# Reading a minibinder interface on ketosteroid isomerase

Our target is a ketosteroid isomerase from Hyphomicrobiales: MDLRRRLRDLCDAFNAHDIDLIMTYFAEDCILEMPRGQHPWGSRFEGKTKVREALASRFQGLPDVAYNNAEHFVDEASGTGISRWFLMGTSVNGTKTEVQGCDLYTFRNGKVIRKDSYWKIVE

We start from this 67-residue minibinder: SPAQDYRDADEILKKYVKKLRAAKSKKEQEKVLNDMIKALWQKVGGNESAMYDAMDKFIDVKEEINQ

In silico complex, binder last:
């Protein structure tokens, strides 16, 4: 299994805003942790249904969102990986976002069971 | 303020939960969710944590209704 290629293809799916394709990478019991929230872990969504809605809402709110210059690092033995990118987007309310961030991925049998997102703080 | 953003998101959530409970089909429920997401982006889109908090609660209610 080539997890680096899988992460590259997943990032391409995110950049195409293809939520149906994106969700084919996720296990039914997956967890998504967003970079912001009221808890030390941000905002957590459990299960494929909730994760789908949370990811789709980003495309609704940031219709031009792009994850640029992505780099992918994997440890095949542990089934973990990192995708690092530069996010750009303009929200429907006109707010512009430009931020470097990364996703920490955990895989099980080639499927994502956890996507844990981190953003730089822009001040 | 962040506290005000959470209050604004909660106000939106309460309004749209009422609409969700009145929906007569799953198709109507999805429209209510999409409308709520638009309202959240418009009002508190600069505070994504407030938006995600409201979305998570809305989805919990939707799942409860459909059990």
């Amino acid at each position: 299994m080539d997890l680096r290629r899988r992460l590259r293809d997943l990032c391409d799916a995110f950049n195409a805003h293809d939520i149906d394709l994106i969700m084919t990478y996720f296990a039914e019991d997956c967890i998504l942790e967003m970079p912001r929230g009221q808890h030390p872990w941000g905002s957590r969504f459990e299960g494929k249904t909730k994760v789908r809605e949370a990811l789709a809402s980003r495309f609704q709110g940031l219709p031009d969102v792009a994850y640029n210059n992505a780099e992918h690092f994997v440890d095949e033995a542990s089934g973990t990986g990192i995708s690092r990118w530069f996010l750009m987007g303009t929200s429907v309310n006109g707010t512009k976002t430009e931020v470097q961030g990364c996703d920490l991925y955990t895989f099980r049998n080639g499927k994502v069971i956890r996507k844990d997102s981190y953003w730089k703080i822009v001040e | 303020s962040p506290a005000q953003d959470y209050r604004d998101a909660d106000e939106i959530l309460k309004k749209y939960v009422k609409k969700l409970r009145a929906a007569k089909s799953k198709k109507e429920q999805e429209k209510v969710l999409n409308d709520m997401i638009k309202a959240l982006w418009q009002k508190v889109g600069g505070n994504e944590s407030a938006m995600y908090d409201a979305m998570d609660k809305f989805i919990d209610v939707k799942e409860e209704i459909n059990q």

Let's look at the site. A target helix presents Lys50, Glu53, Ala54, Ser57, Arg58, Gln60 and Gly61. Beside it lie the strand residues Met34 and Phe45, and loops carrying Gln38 and Asn93. The binder meets this surface mainly with helices 2 and 3.

Every structure here, and every gain, loss or tie, is a computational estimate rather than a measurement. Each trial edits the best design so far, which I call the template, and is compared with it.

## Along the target helix

We begin in helix 3 with I59L, whose interaction is predicted to gain strength over the starting template. The binder's Ile59 rests against the target's Lys50 and Glu53, and Leu59 has the same neighbours. Leucine generally suits a helix better, which may help, but the contacts don't explain the gain. We carry Leu59 forward.

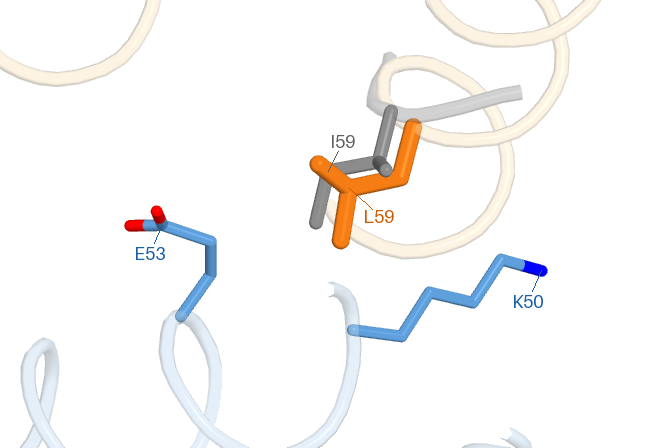
Here is I59L beside target Lys50 and Glu53, with the old side chain gray, the new one orange and the target's residues blue. Here and below, any dashes link polar atoms that lie close in one sampled model; the discussion ignores those that don't recur across predictions.

Against the target, the D60A form is predicted to perform on a par with the template. The binder's Asp60 gives up its salt bridge to target Lys50, and nearby Asp56 lets go of target Lys50 and Phe45. However, the binder's Glu63 now pairs with that lysine, perhaps compensating. The template keeps Asp60.

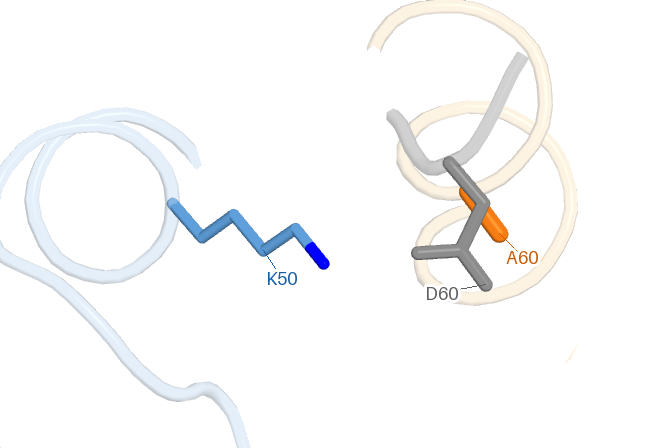
D60A is shown with target Lys50.

Honestly, the K38G mutant looks like an improvement in the model. Lys38, in binder helix 2, has no lasting partner on the target, and Gly38 only grazes target Gln60. Meanwhile, the binder's Asn34 switches from its side chain to its backbone to hydrogen-bond with Gln60. Removing the long lysine may let the helix settle differently. Gly38 joins the template.

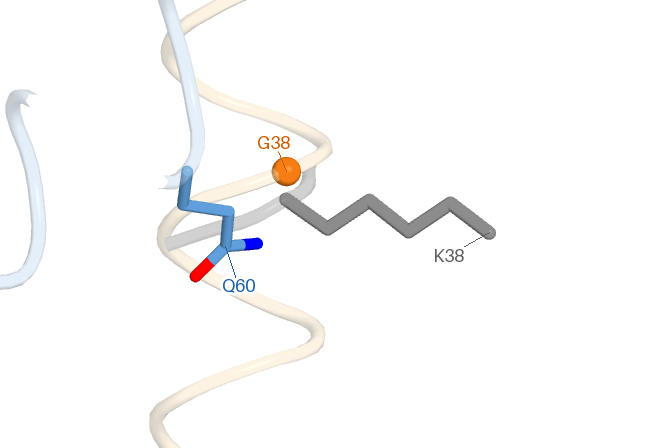
K38G is shown with target Gln60.

Applied to the template, N34A+L59T is predicted to disfavor binding strongly. In helix 2, Ala34 preserves the backbone hydrogen bond to target Gln60. In helix 3, Thr59 still meets target Lys50, but trades packing against Glu53 for a hydrogen bond. A small polar residue may replace leucine's hydrophobic surface poorly, though we can't separate the two edits. We keep neither.

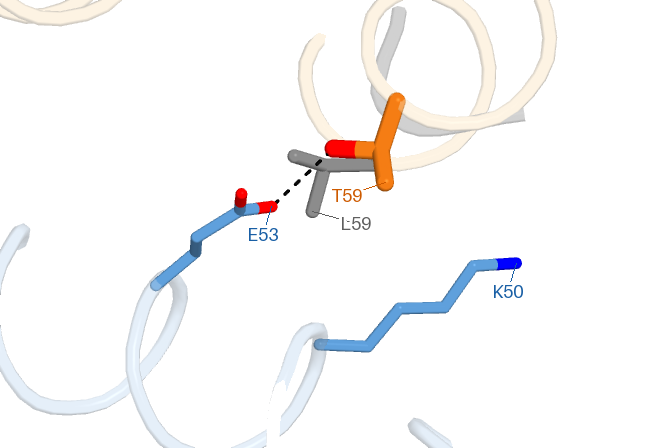
L59T appears beside target Lys50 and Glu53.

## The Phe45 patch and the Gln38 loop

The Y6F+Y52F variant should, by prediction, bind the target about as well as the template. Phe6, in helix 1, leans on target Gln38 just as tyrosine does. Phe52, in helix 3, still covers target Met34, Ser43 and Phe45, but has no hydroxyl to bond with Arg58. The binder's Glu48 and Met55 add some packing. This suggests that the rings matter more than the hydroxyls. Both tyrosines stay.

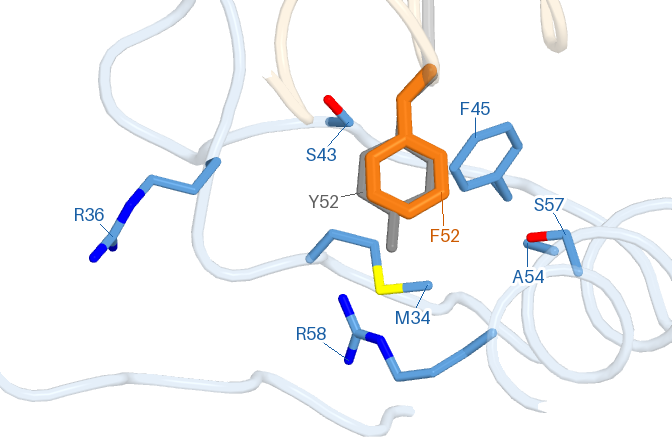
Y52F is shown among target residues including Met34, Ser43, Phe45 and Arg58.

With Y6S+E30T, the modelled interaction loses strength against the template. Ser6 no longer reaches target Gln38. Thr30, in helix 2, removes a negative charge close to target Glu53, which ought to ease repulsion. I therefore suspect the missing ring at position 6, although neither edit is tested alone. We leave both behind.

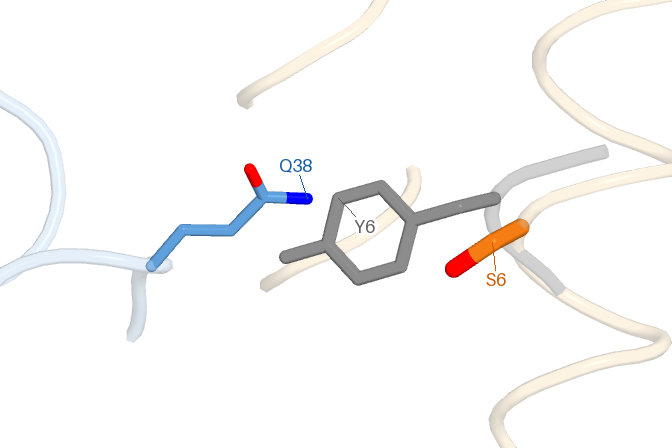
Y6S appears with target Gln38.

The M55L form is expected to perform level with the template. In helix 3, Met55 lies against target Ser57, whereas the shorter, branched leucine meets Ala54. The binder's Trp41 gains contacts with target Ser57 and Asn93, while its Tyr52 loses those with Ser43 and Arg58. These shifts may cancel out, and Met55 stays.

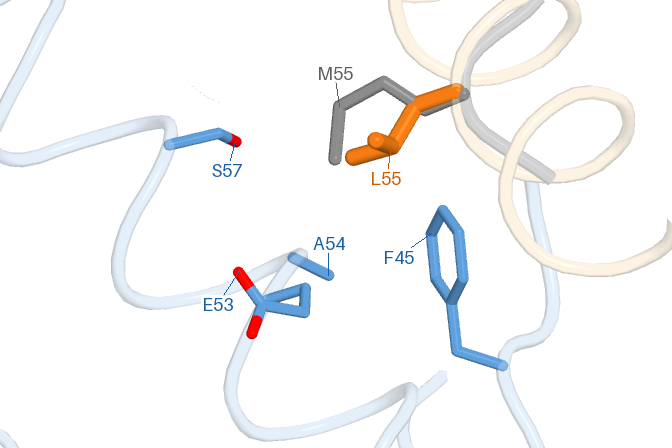
M55L is shown with target Phe45, Glu53, Ala54 and Ser57.

The S49G+D56A mutant looks like a step forward in the prediction. Both edits trim helix 3. Ser49 touches target Gly37 and hydrogen-bonds to its backbone, while Gly49 only skims that loop. Ala56 keeps aspartate's contact with target Phe45 but gives up the Lys50 salt bridge.

Elsewhere, the binder's Asn34 loses its bond to target Gln60, and its Tyr52 changes partners. The backbones of binder Trp41 and Gln42 now bond to target Asn93. Smaller side chains may allow a better overall seating, but neither edit can claim the credit alone. We carry both forward.

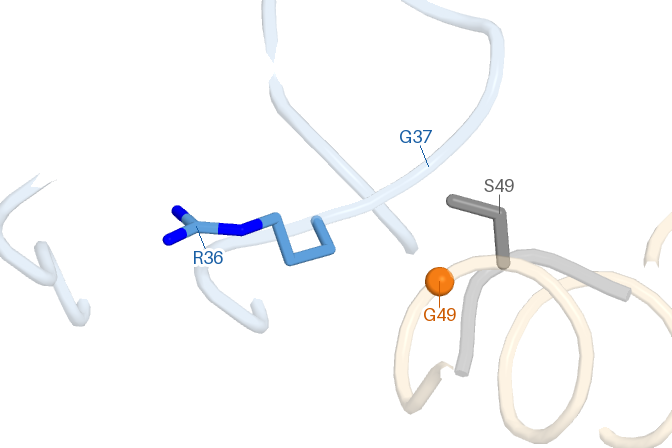
S49G appears beside target Arg36 and Gly37.

On this template, Y6Q+Y52I heavily disfavors predicted binding. Gln6 replaces ring packing with a hydrogen bond to target Gln38. By now, the binder's Tyr52 lies against target Met34, Phe45 and Ala54, and bonds to Ser57 and the backbones of Ala54 and Arg58. Ile52 retains only Met34 and Phe45. It probably lacks the reach to fill this space, though Gln6 may share the blame. Neither edit is kept.

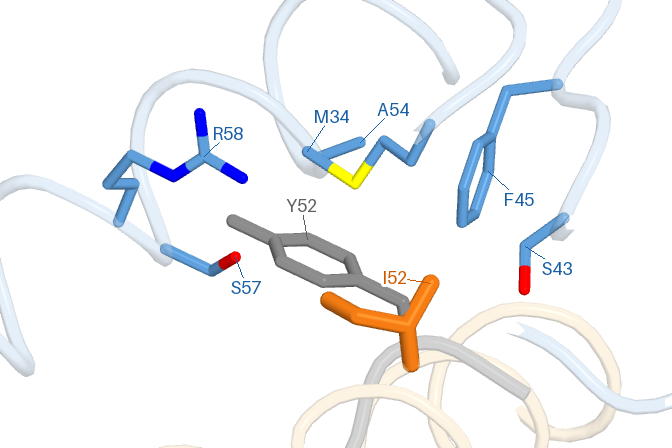
Y52I is shown among target residues including Met34, Phe45, Ala54, Ser57 and Arg58.

## From the Asn93 loop across to Lys50

The W41Y variant is expected to bind less tightly than the template. Trp41, in helix 2, spreads over target Ser57, Arg58, Gly61 and Leu62, and donates a hydrogen bond to the Ser57 backbone. Tyr41 keeps Gly61, Leu62 and the backbone link to Asn93, but loses Ser57 and Arg58. Its hydroxyl is probably badly placed to stand in for tryptophan's ring NH. Trp41 stays.

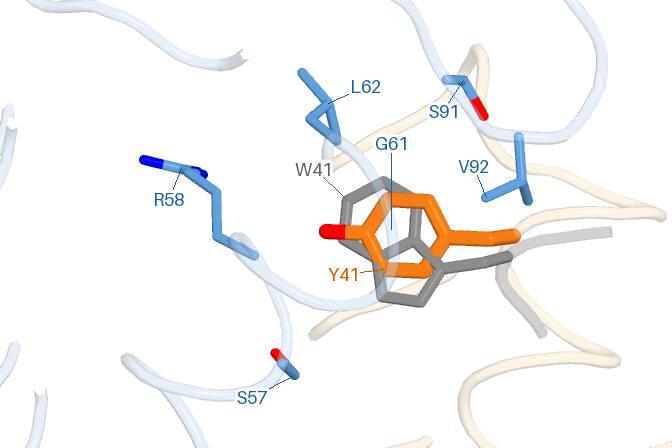
W41Y appears with target residues including Ser57, Arg58, Gly61 and Leu62.

Next door, Q42S keeps the computed strength of the template. The binder's Gln42 bonds through its backbone to target Asn93, whereas Ser42 only brushes that residue. Apparently neither this bond nor the longer side chain is essential. The template retains Gln42.

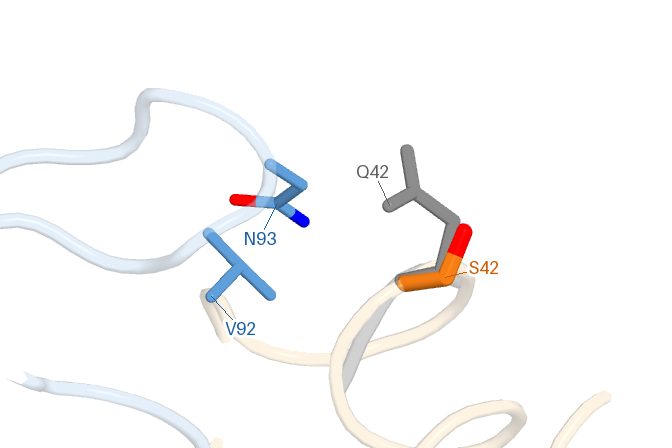
Q42S is shown with target Val92 and Asn93.

Back in helix 3, the D60F form is predicted to perform much like the template. The salt bridge from binder Asp60 to target Lys50 gives way to a glancing contact from the ring. As with alanine earlier, losing this charge seems to cost little. We don't adopt the edit.

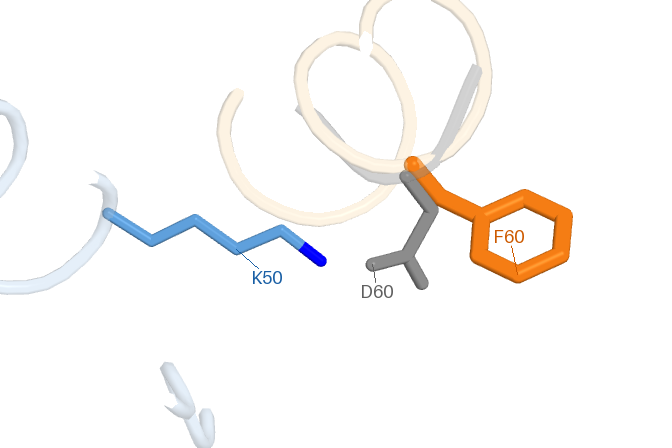
D60F appears beside target Lys50.

Honestly, the D60W mutant looks like a wash in the model. Tryptophan also gives up the salt bridge and hardly reaches target Lys50. Small, acidic and aromatic residues fare alike here, which suggests that binder position 60 is peripheral. Asp60 remains.

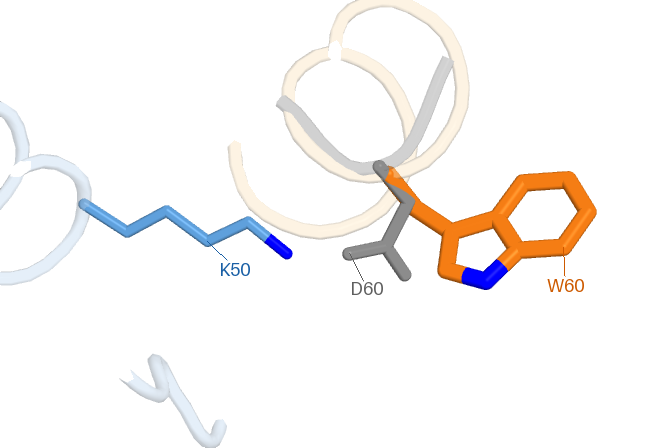
D60W is shown with target Lys50.

Applied to the template, Y6P+Y52R is computed to disfavor binding severely. Pro6 loses target Gln38 and may distort helix 1. Arg52 retains the contact with target Met34 and the bonds to Ser57 and the Ala54 backbone, but leaves Phe45 and brings a positive charge near Arg58. Either edit could be costly, and we take neither.

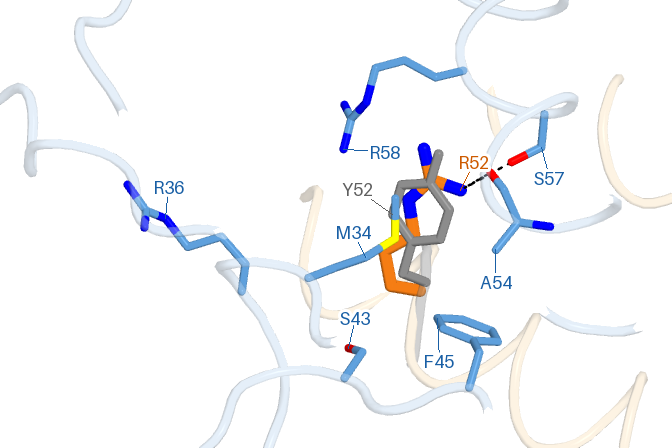
Y52R appears among target residues including Met34, Phe45, Ala54, Ser57 and Arg58.

The L59P variant is expected to bind far less tightly than the template. The binder's Leu59 now nestles against target Phe45 and Lys50. Pro59 holds neither, and the whole binder adopts a different pose. Proline lacks the backbone NH that a helix relies on, so it may disturb helix 3 as well as remove packing. Leu59 stays.

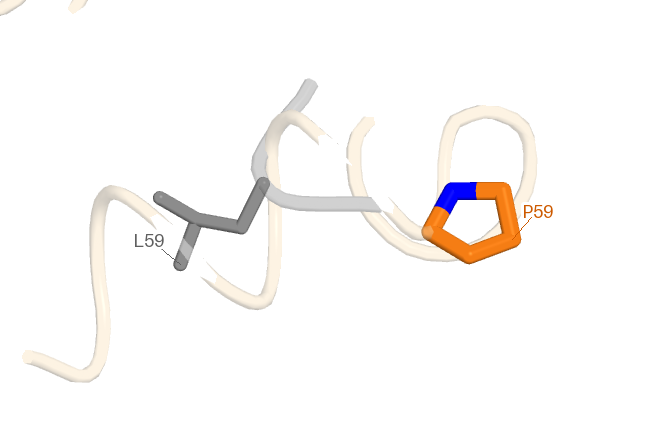
L59P is shown with the earlier binder superimposed on the variant's pose.

## Around the target's Ser57 and Glu53

With W41H, the modelled interaction holds the strength of the template. His41 gives up some packing, including that with target Arg58 and Leu62, but keeps the bond to the Ser57 backbone and adds one to its side chain. The backbone of binder Gly45 also links to target Asn93 and Thr95. Histidine can offer a ring NH, which may explain why it substitutes better than tyrosine. We continue with Trp41.

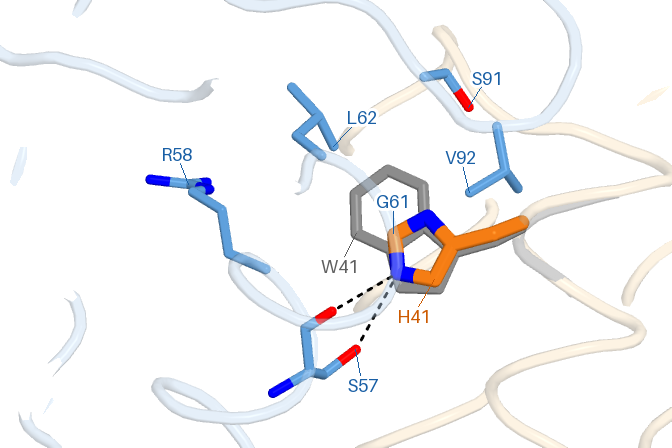
W41H appears with target residues including Ser57, Arg58, Gly61 and Leu62.

Against the target, the L33N form is predicted to perform on a par with the template. In helix 2, Leu33 rests against target Glu53, while Asn33 hydrogen-bonds to it. Glutamate offers both a short carbon chain and a charged tip, so either partner seems workable. Leu33 stays.

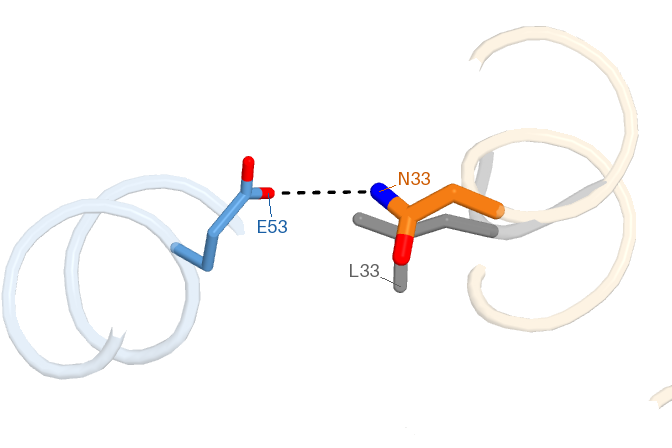
L33N is shown with target Glu53.

The M51I mutant looks like an improvement in the prediction. At this helix 3 position, methionine and isoleucine both make only faint contact with target Ser57. Nearby, the binder's Asp53 gains contact with target Gly37 and a bond to the Gln38 backbone. Binder Tyr52 trades its Ser57 hydrogen bond for packing, and Met55 loses target Glu53 and Ala54. The benefit may be indirect, since the residue's own contacts don't explain it. We keep Ile51.

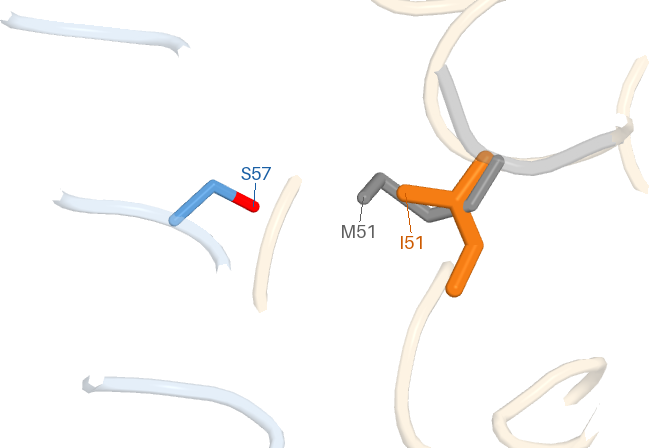
M51I appears beside target Ser57.

## The whole interface

The best design of the series carries K38G+S49G+M51I+D56A+I59L. It is predicted to bind far better than the start, with a confidently modelled interface.

Here is its sequence: SPAQDYRDADEILKKYVKKLRAAKSKKEQEKVLNDMIGALWQKVGGNEGAIYDAMAKFLDVKEEINQ

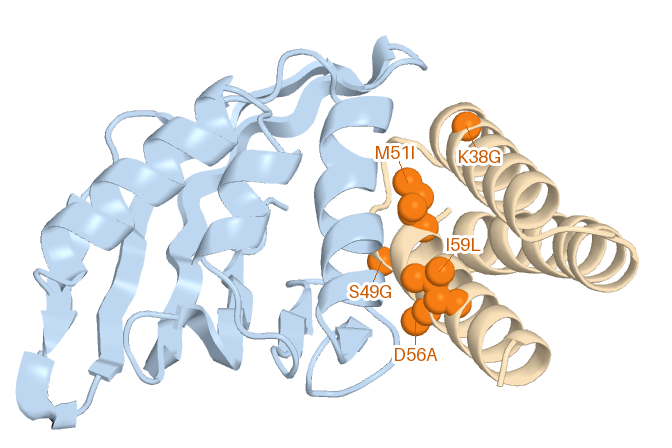
The whole final complex shows the target in pale blue and the binder in pale orange, with side chains that differ from the start as orange spheres.

So what does this target want? The predictions favor an interface built on binder positions 41, 52 and 59. At 41, they favor a ring that can donate a hydrogen bond to the target's Ser57 backbone, either tryptophan or histidine. At 59, they favor leucine against target Phe45 and Lys50. They also favor tyrosine or phenylalanine at 52, over target Met34 and Phe45, and at 6, beside target Gln38, although that evidence comes entirely from paired edits.

Around these anchors, the predictions favor glycine at 38, isoleucine at 51, and Gly49 together with Ala56. Binder positions 33, 42, 55 and 60 tolerate the substitutions tried. The predictions argue against proline at 59 and tyrosine at 41. Less directly, they warn against a small polar residue at 59, against losing the rings at 6 and 52, and against placing a positive charge beside the target's Arg58.